Scientist: The target is a toxin from Comamonadaceae: MAVAPGIKPRGLMPAADETDLTCAYNAHVKAPKLFNWSPEKNQLLLRERGISFERIVFEIASGNELAVLEHPNQDSYPGQKISMVQVDEYVYAVPFIETETELFLKTIIPSRKATRQYRR

The starting nanobody, numbered sequentially, is: QVKLQESGGGLVQPGGSLRLSCASSVPISIFNPMGWYRQAPGKQRELVAGILRNGATIYADSVKGRFTISRDDAKNTVFLQMNSLTTEDTAVYYCNANYVSDDERLRYWGQGTQVTVSS

A model of the two together, with the target as the first chain:
Amino acid sequence: MAVAPGIKPRGLMPAADETDLTCAYNAHVKAPKLFNWSPEKNQLLLRERGISFERIVFEIASGNELAVLEHPNQDSYPGQKISMVQVDEYVYAVPFIETETELFLKTIIPSRKATRQYRR
Amino acid sequence: QVKLQESGGGLVQPGGSLRLSCASSVPISIFNPMGWYRQAPGKQRELVAGILRNGATIYADSVKGRFTISRDDAKNTVFLQMNSLTTEDTAVYYCNANYVSDDERLRYWGQGTQVTVSS
């Protein structure tokens, strides 16, 4: 097993054609999903808050995704989830929409409450 | 079985350059992100550089302007060009690849390649 920061395992997703290399490789996991976002929102976040979606993605890969929660307002934001991501000494709430092929990051919200509750 | 093999480490004088390669046994197009981490003795492993499937990059502050990460999907390889090396860059460098689905986050690591910067 590769040494990796702990993120809870989840379910299995069907692979494509079993005879191609990608299909055989993915037989036991769901199809890979790509992170995506609005480039315009990303520039705004970088300019106004000094943080980018690229930084968030690399912190998730580094094992600093501390929790994933359902959005508390499912009536207004059905299917939306929130990733709690530690960056340095602070925790950010990162709402996202999940489709079959991508995780679309909506924004990056600094949170004193989340920092107190989740920070490692 | 996913395997990542680093190469290109070694001994170099301060101010010198090295180019690290990370070859993948499977197409790197399935990973997002890929990156380089390093660990010096007595320190925690830290991100050095990362690259997304779409080509976007991030760098640790200590290496910005000196290191360049890149990818070649046709060769299934990710590279780290390291210029203007200092003794503070001495570490084992690890390749990292990430596979993300809605329920799973799978991470793969290479065995590491030693970079030593010494007069």
């Amino acid at each position: 097993m590769a040494v990796a920061p702990g993120i809870k395992p989840r379910g299995l997703m069907p692979a494509a054609d079993e005879t191609d290399l990608t299909c055989a490789y993915n037989a036991h996991v769901k199809a890979p999903k790509l992170f995506n976002w609005s480039p315009e929102k990303n520039q705004l976040l970088l300019r106004e808050r000094g943080i980018s979606f690229e930084r968030i993605v690399f912190e998730i890969a580094s094992g600093n995704e501390l929790a994933v929660l359902e959005h508390p307002n499912q009536d207004s934001y059905p299917g939306q989830k929130i990733s709690m991501v530690q960056v340095d000494e602070y925790v950010y709430a990162v709402p996202f929409i999940e489709t079959e092929t991508e995780l679309f990051l909506k924004t990056i919200i600094p949170s004193r409450k989340a920092t107190r509750q989740y920070r490692r | 079985q996913v395997k990542l093999q680093e190469s290109g480490g070694g001994l170099v004088q301060p101010g010198g350059s090295l180019r690290l390669s990370c070859a993948s046994s499977v197409p790197i197009s399935i990973f997002n992100p890929m990156g380089w981490y390093r660990q010096a003795p007595g320190k925690q492993r830290e991100l050095v550089a990362g690259i997304l499937r779409n080509g976007a990059t991030i760098y640790a502050d200590s290496v910005k302007g000196r290191f360049t990460i890149s990818r070649d999907d046709a060769k299934n390889t990710v590279f780290l060009q390291m210029n203007s090396l200092t003794t503070e860059d001495t570490a084992v460098y690890y390749c990292n690849a990430n596979y993300v689905s809605d329920d799973e986050r799978l991470r793969y690591w290479g065995q590491g390649t030693q970079v030593t910067v010494s007069s």

Colleague: All structures and binding effects here are computed, and would need confirming by experiment.

Scientist: Does the binder hold more tightly with tyrosine 99 to aspartate and arginine 105 to phenylalanine?

Colleague: No, predicted binding is weaker, so the starting design remains the baseline. Neither version settles into a reliable pose, leaving no contacts to explain why.

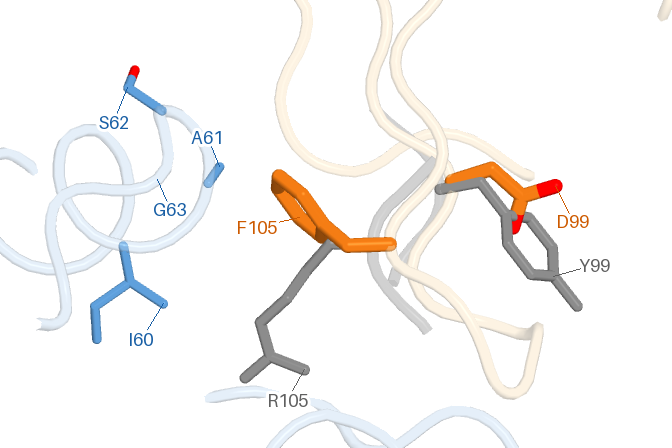
Tyrosine 99 to aspartate and arginine 105 to phenylalanine, overlaid on the new pose, with old side chains gray, new ones orange and target residues Ile60 to Gly63 blue. Each close-up shows one of several predicted models, with close polar atoms joined by dashes; the description keeps to bonds found in a majority of the models.

Scientist: Do glycine 50 to glutamate and arginine 53 to lysine weaken binding?

Colleague: Yes, in the prediction they do. The placement of this CDR2 mutant is also too uncertain to interpret.

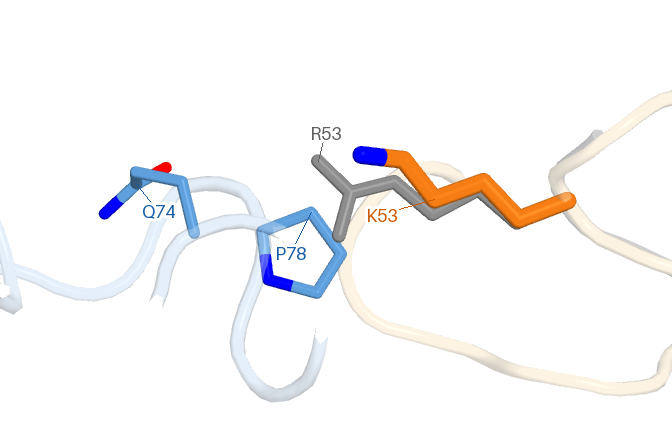
Arginine 53 to lysine, overlaid on the new pose, with target Gln74 and Pro78.

Scientist: Would glycine 50 to arginine with asparagine 98 to phenylalanine be preferred?

Colleague: Yes, it is predicted to bind far better and becomes the baseline. A defined pose emerges on a target helix. Binder Arg50 hydrogen-bonds to target Ser62 and the Phe58 backbone, while Phe98 in CDR3 rests on target Ile60 and Ala61. Covering that hydrophobic surface plausibly helps, though the mutations aren't separated.

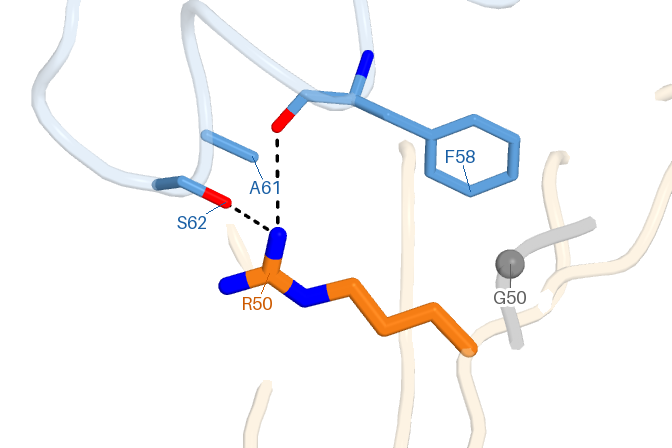
Glycine 50 to arginine, with target Phe58, Ala61 and Ser62.

Scientist: Suppose we swap tyrosine 99 to phenylalanine and aspartate 102 to proline. An upgrade?

Colleague: No, a predicted downgrade. Without its hydroxyl, binder residue 99 still touches target Pro32 but loses its hydrogen bond to the Lys30 backbone. Proline cannot keep the aspartate's salt bridges to target Lys30 and Lys33. Either loss could matter.

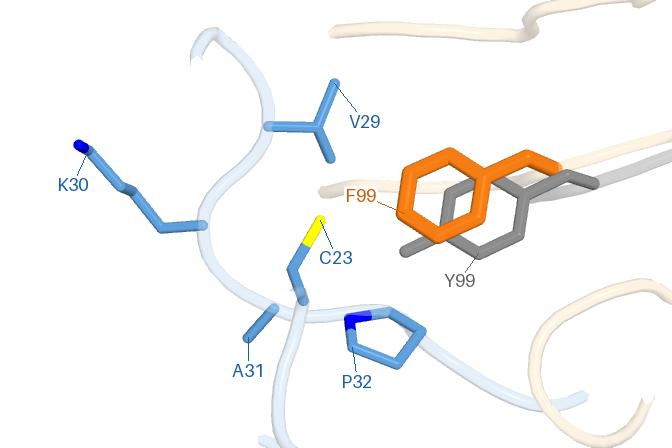
Tyrosine 99 to phenylalanine, with target Val29 to Pro32.

Scientist: What follows from valine 26 to threonine and serine 101 to asparagine?

Colleague: Essentially unaltered predicted binding, so the baseline stays. The binder gives up a contact with target Tyr25 and a hydrogen bond to the Ala31 backbone, suggesting both are dispensable.

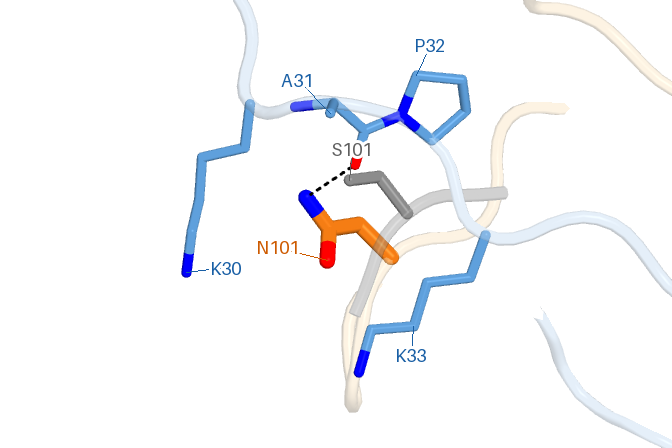
Serine 101 to asparagine, with target Lys30 to Lys33.

Scientist: With proline 33 to alanine and valine 100 to asparagine, would binding get stronger?

Colleague: No, it is expected to weaken sharply, and the pose becomes uncertain. Binder Pro33 lay against target Phe58 and Ala61. Val100 touched target Phe35 and Leu103 and paired backbones with Lys33. Shrinking one hydrophobic anchor and making the other polar probably undermines the fit.

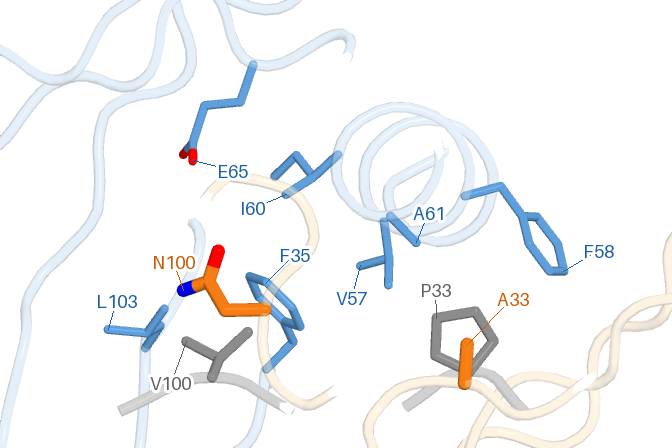
Proline 33 to alanine and valine 100 to asparagine, overlaid on the earlier pose, with target Phe35, Phe58, Ala61 and Leu103.

Scientist: Is binding tighter with isoleucine 58 to leucine and aspartate 103 to serine?

Colleague: No, the prediction is essentially unchanged, and neither is kept. Leucine covers target Phe58 as isoleucine did, and binder residue 103 makes no lasting contact in either form.

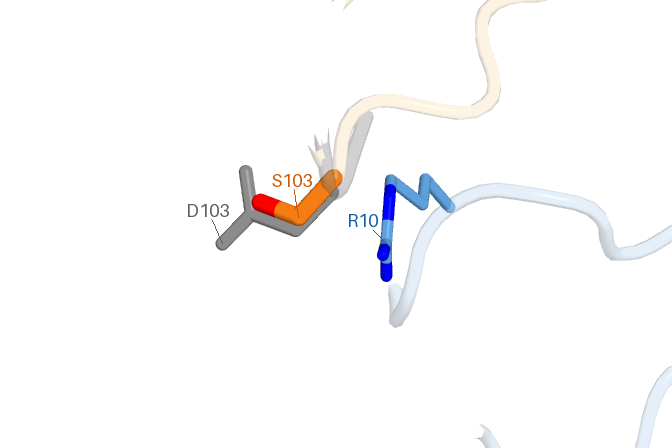
Aspartate 103 to serine, overlaid on the new pose, with target Arg10.

Scientist: Do isoleucine 30 to tyrosine and arginine 50 to glycine weaken binding?

Colleague: No, they strengthen predicted binding, giving a new baseline. Binder Tyr30 keeps contact with target Tyr25 but leaves Pro32. The arginine's hydrogen bonds vanish, yet the binder shifts so that its Tyr37 reaches target Ser62 and bonds to the Phe58 backbone. Arg50 is therefore dispensable, which points to Phe98 as the source of the earlier gain.

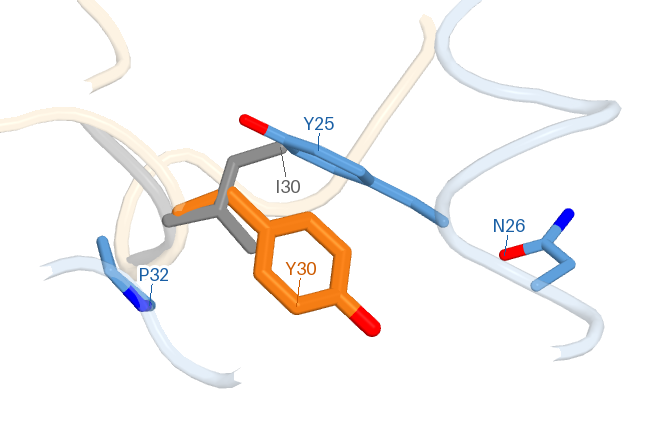
Isoleucine 30 to tyrosine, overlaid on the new pose, with target Tyr25, Asn26 and Pro32.

Scientist: Would glycine 50 to isoleucine with arginine 107 to methionine be preferred?

Colleague: No, the baseline is predicted to bind far better. Ile50 meets target Phe58, but binder Pro33, Tyr37 and Leu52 lose their contacts with it. In CDR3, methionine forfeits the arginine's salt bridge to target Glu65 and hydrogen bond to the Ile60 backbone. Either change could be responsible.

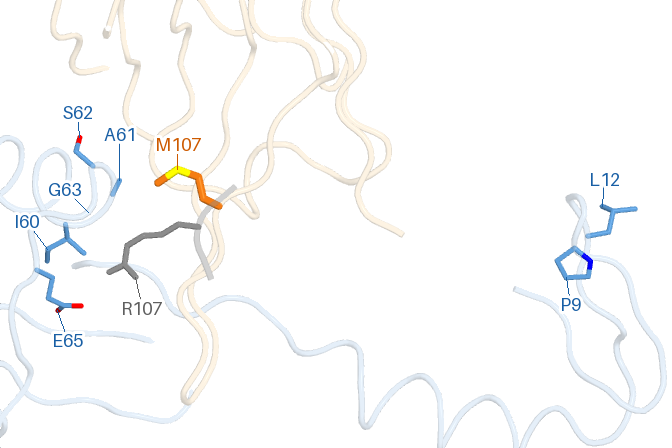
Arginine 107 to methionine, with target Ile60 to Gly63 and Glu65.

Scientist: Would tyrosine 30 to arginine and asparagine 96 to leucine be an upgrade?

Colleague: No, computationally a wash, so both are dropped. Binder residue 30 moves from target Tyr25 to Val29. Leu96 trades a hydrogen bond to the target's Ala61 backbone for packing on Ala61 and Ser62. Binder Arg107 takes over that bond while leaving target Glu65, so the exchanges may cancel.

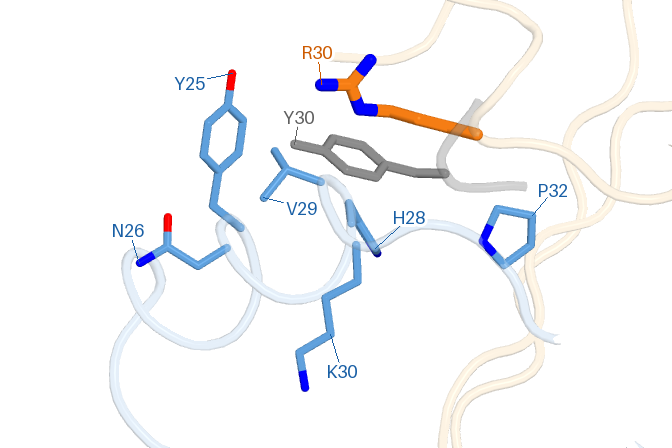
Tyrosine 30 to arginine, with target Tyr25, Val29 and Pro32.

Scientist: What is the consequence of methionine 34 to phenylalanine and arginine 105 to glutamine?

Colleague: Reduced binding, as modelled. Binder residue 34 only grazes target Phe58 either way. Gln105 hydrogen-bonds to target Glu65, but both binder Arg105 and Arg107 had salt bridges there, now gone. Leaving that acid without a positive partner is a plausible cost.

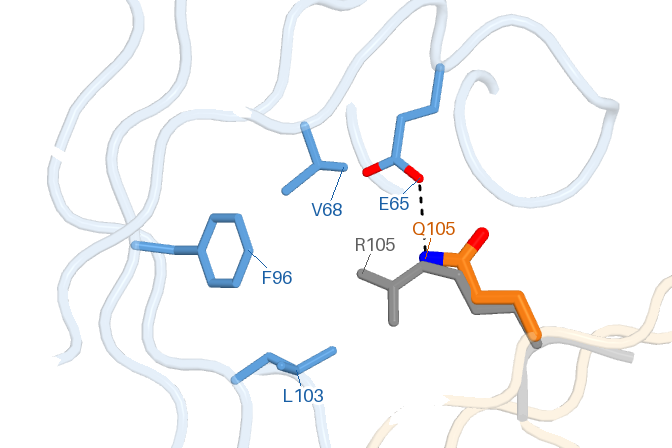
Arginine 105 to glutamine, with target Glu65, Val68, Phe96 and Leu103.

Scientist: Would proline 33 to threonine and phenylalanine 98 to asparagine strengthen binding?

Colleague: No, predicted binding weakens instead. Threonine loses target Val57, and asparagine retains Ala61 but loses Phe35 and Ile60. These more polar side chains seem to cover the hydrophobic patch less well.

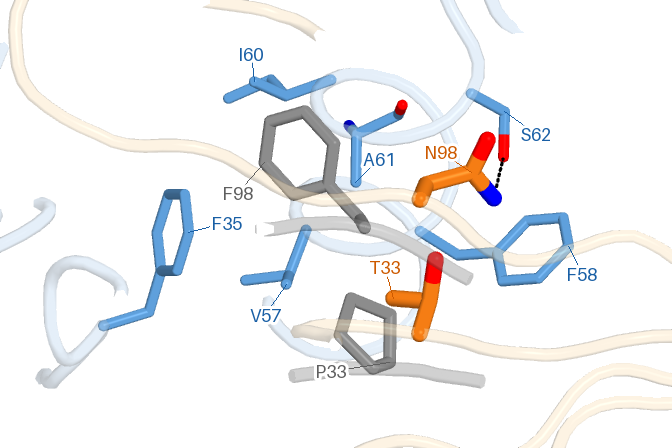
Proline 33 to threonine and phenylalanine 98 to asparagine, with target Phe35, Val57, Ile60 and Ala61.

Scientist: Is binding tighter with serine 101 to tyrosine and leucine 106 to arginine?

Colleague: No, it is predicted to be about equal, so the baseline stands. Tyr101 leans on target Lys30, which serine only brushed, and Arg106 gains a salt bridge to target Asp20. Perhaps offsetting this, binder Tyr99 loses its hydrogen bond and Asp102 its salt bridge to target Lys33.

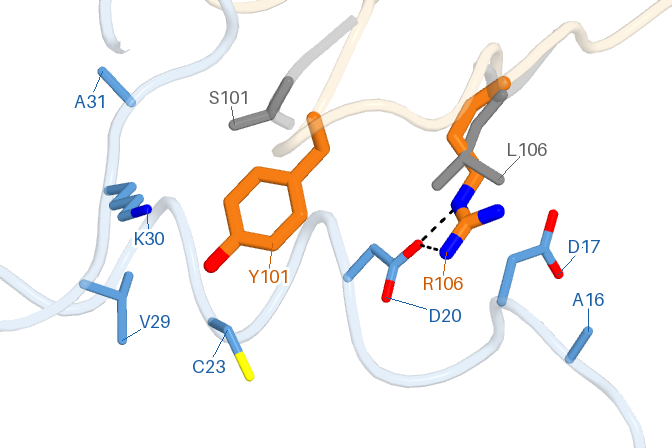
Serine 101 to tyrosine and leucine 106 to arginine, with target Asp20 and Lys30.

Scientist: Do asparagine 32 to lysine and valine 100 to isoleucine weaken binding?

Colleague: Yes, according to the prediction. Ile100 preserves valine's contacts with target Lys33 and Leu103. Lys32 reaches target Pro32 and Leu34, where asparagine made little contact, while binder Arg53 leaves Leu34. These contacts don't clearly explain the decline.

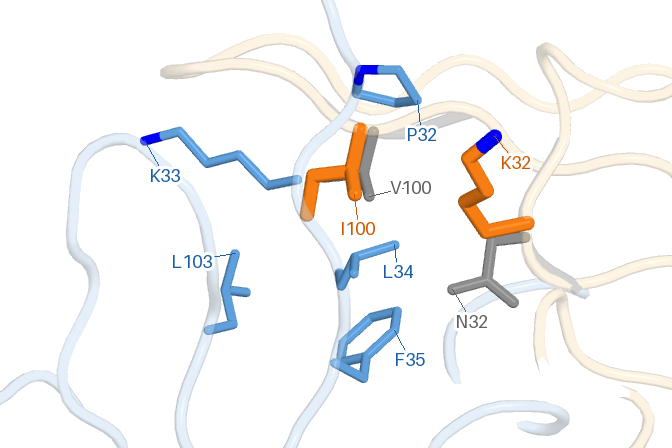
Asparagine 32 to lysine and valine 100 to isoleucine, with target Pro32 to Phe35 and Leu103.

Scientist: Would phenylalanine 98 to tyrosine with arginine 105 to tyrosine be preferred?

Colleague: No, predictions strongly favor the baseline. Tyr98 keeps target Phe35, Ile60 and Ala61, but brings a hydroxyl to nonpolar surroundings. Tyr105 moves to target Arg10, and Glu65 again loses its salt bridges. Both may contribute.

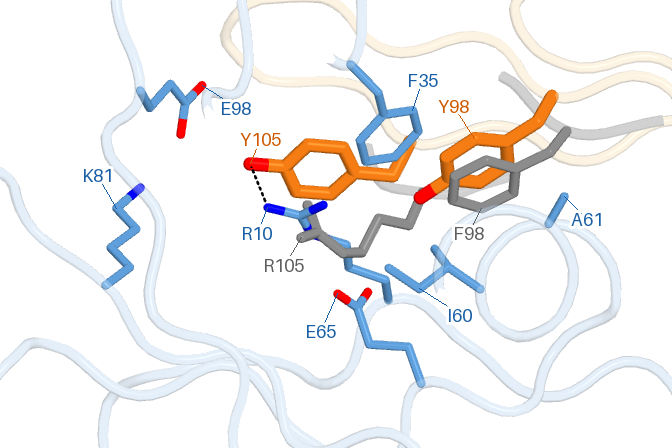
Phenylalanine 98 and arginine 105 each to tyrosine, with target Arg10, Phe35, Ile60, Ala61 and Glu65.

Scientist: Suppose we swap leucine 52 to valine and tyrosine 99 to serine. An upgrade?

Colleague: No, a large predicted downgrade. Valine keeps target Phe58 but exchanges Trp37 for Glu54. Serine loses target Val29 and the bond to the Lys30 backbone. Both side chains may simply be too short.

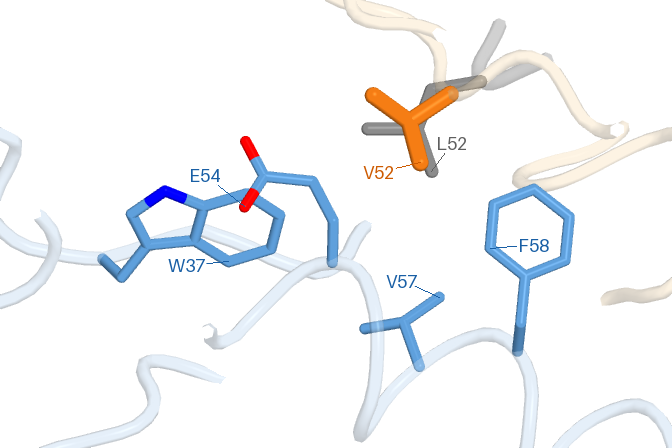
Leucine 52 to valine, with target Trp37, Glu54, Val57 and Phe58.

Scientist: What do phenylalanine 31 to methionine and phenylalanine 98 to leucine do?

Colleague: Predicted binding is about the same, and neither is adopted. Binder residue 31 has no consistent target contact. Leu98 loses target Ile60 but holds Phe35 and Ala61, suggesting that hydrophobicity matters more here than an aromatic ring.

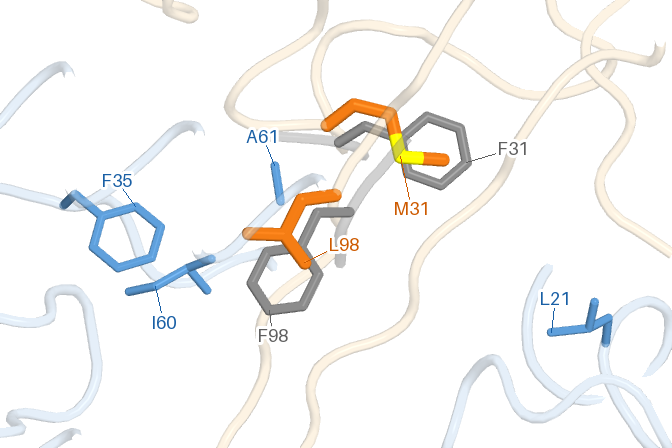
Phenylalanine 31 to methionine and phenylalanine 98 to leucine, with target Phe35, Ile60 and Ala61.

Scientist: Would tyrosine 30 to arginine and proline 33 to phenylalanine strengthen binding?

Colleague: Yes, predicted binding gets stronger, making this the baseline. Arg30 moves from target Tyr25 to Pro32, and Phe33 covers target Phe58 and Ala61, releasing Val57. As the pose shifts, binder Tyr37 loses its hydrogen bond, but Asn32 bonds to the target backbone at Lys33 and Phe35. Arg30 brought no gain alongside Leu96, so Phe33 is the likelier cause, though it is never tested alone.

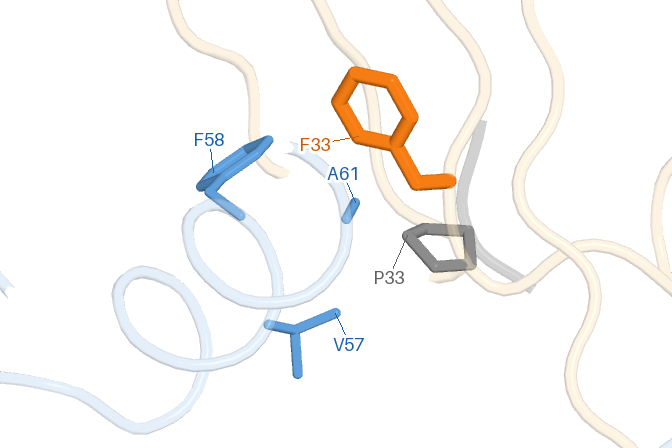
Proline 33 to phenylalanine, with target Val57, Phe58 and Ala61.

Scientist: Is binding tighter with phenylalanine 33 to tryptophan and alanine 56 to valine?

Colleague: No, predicted binding is far weaker. Tryptophan adds target Val57, but binder Asn32 loses its bond to the target's Phe35 backbone. In CDR2, Val56 scarcely reaches target Glu54, where alanine sat snugly. Extra bulk at either site may displace the binder.

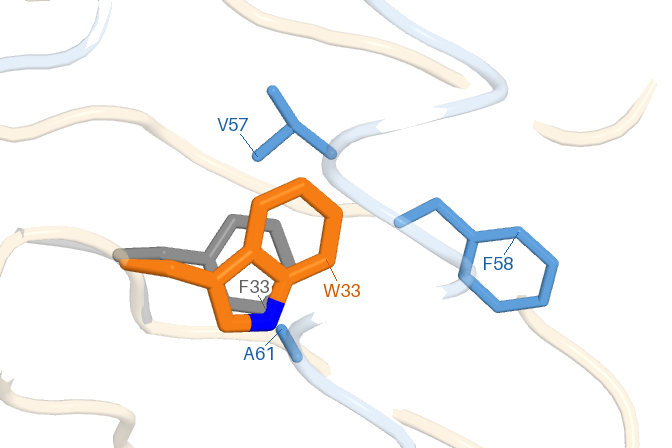
Phenylalanine 33 to tryptophan, overlaid on the new pose, with target Val57, Phe58 and Ala61.

Scientist: Which design is best overall?

Colleague: The one with Arg30, Phe33 and Phe98, which has a confident modelled interface and far better predicted binding than the start: QVKLQESGGGLVQPGGSLRLSCASSVPISRFNFMGWYRQAPGKQRELVAGILRNGATIYADSVKGRFTISRDDAKNTVFLQMNSLTTEDTAVYYCNAFYVSDDERLRYWGQGTQVTVSS

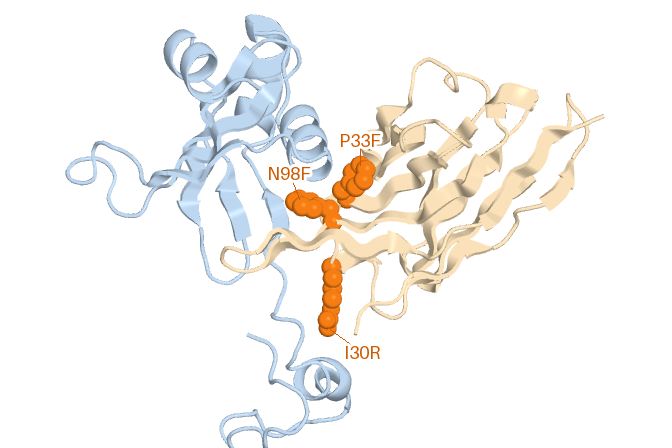
The final complex, with the target pale blue, the binder pale orange and side chains differing from the start as orange spheres.

Scientist: So what does this target want?

Colleague: The predictions favor hydrophobic cover for the target helix around Phe58, Ile60 and Ala61, supplied by binder Phe33, Leu52, Ile58 and Phe98, with leucine tolerated at 58 and 98. Along the target stretch from Val29 to Phe35, they favor binder Tyr99 for packing and hydrogen bonding, with Asn32 and Val100 engaging the backbone. Binder Asp102 complements target Lys30, Arg105 complements target Glu65, and Arg107 bonds to the helix backbone. Binder position 50 can stay glycine.

Though inferred from paired mutations, the things to avoid are polar residues at binder positions 33, 98 and 100, tryptophan at 33, replacing Tyr99, and removing the charge at 105 or 107.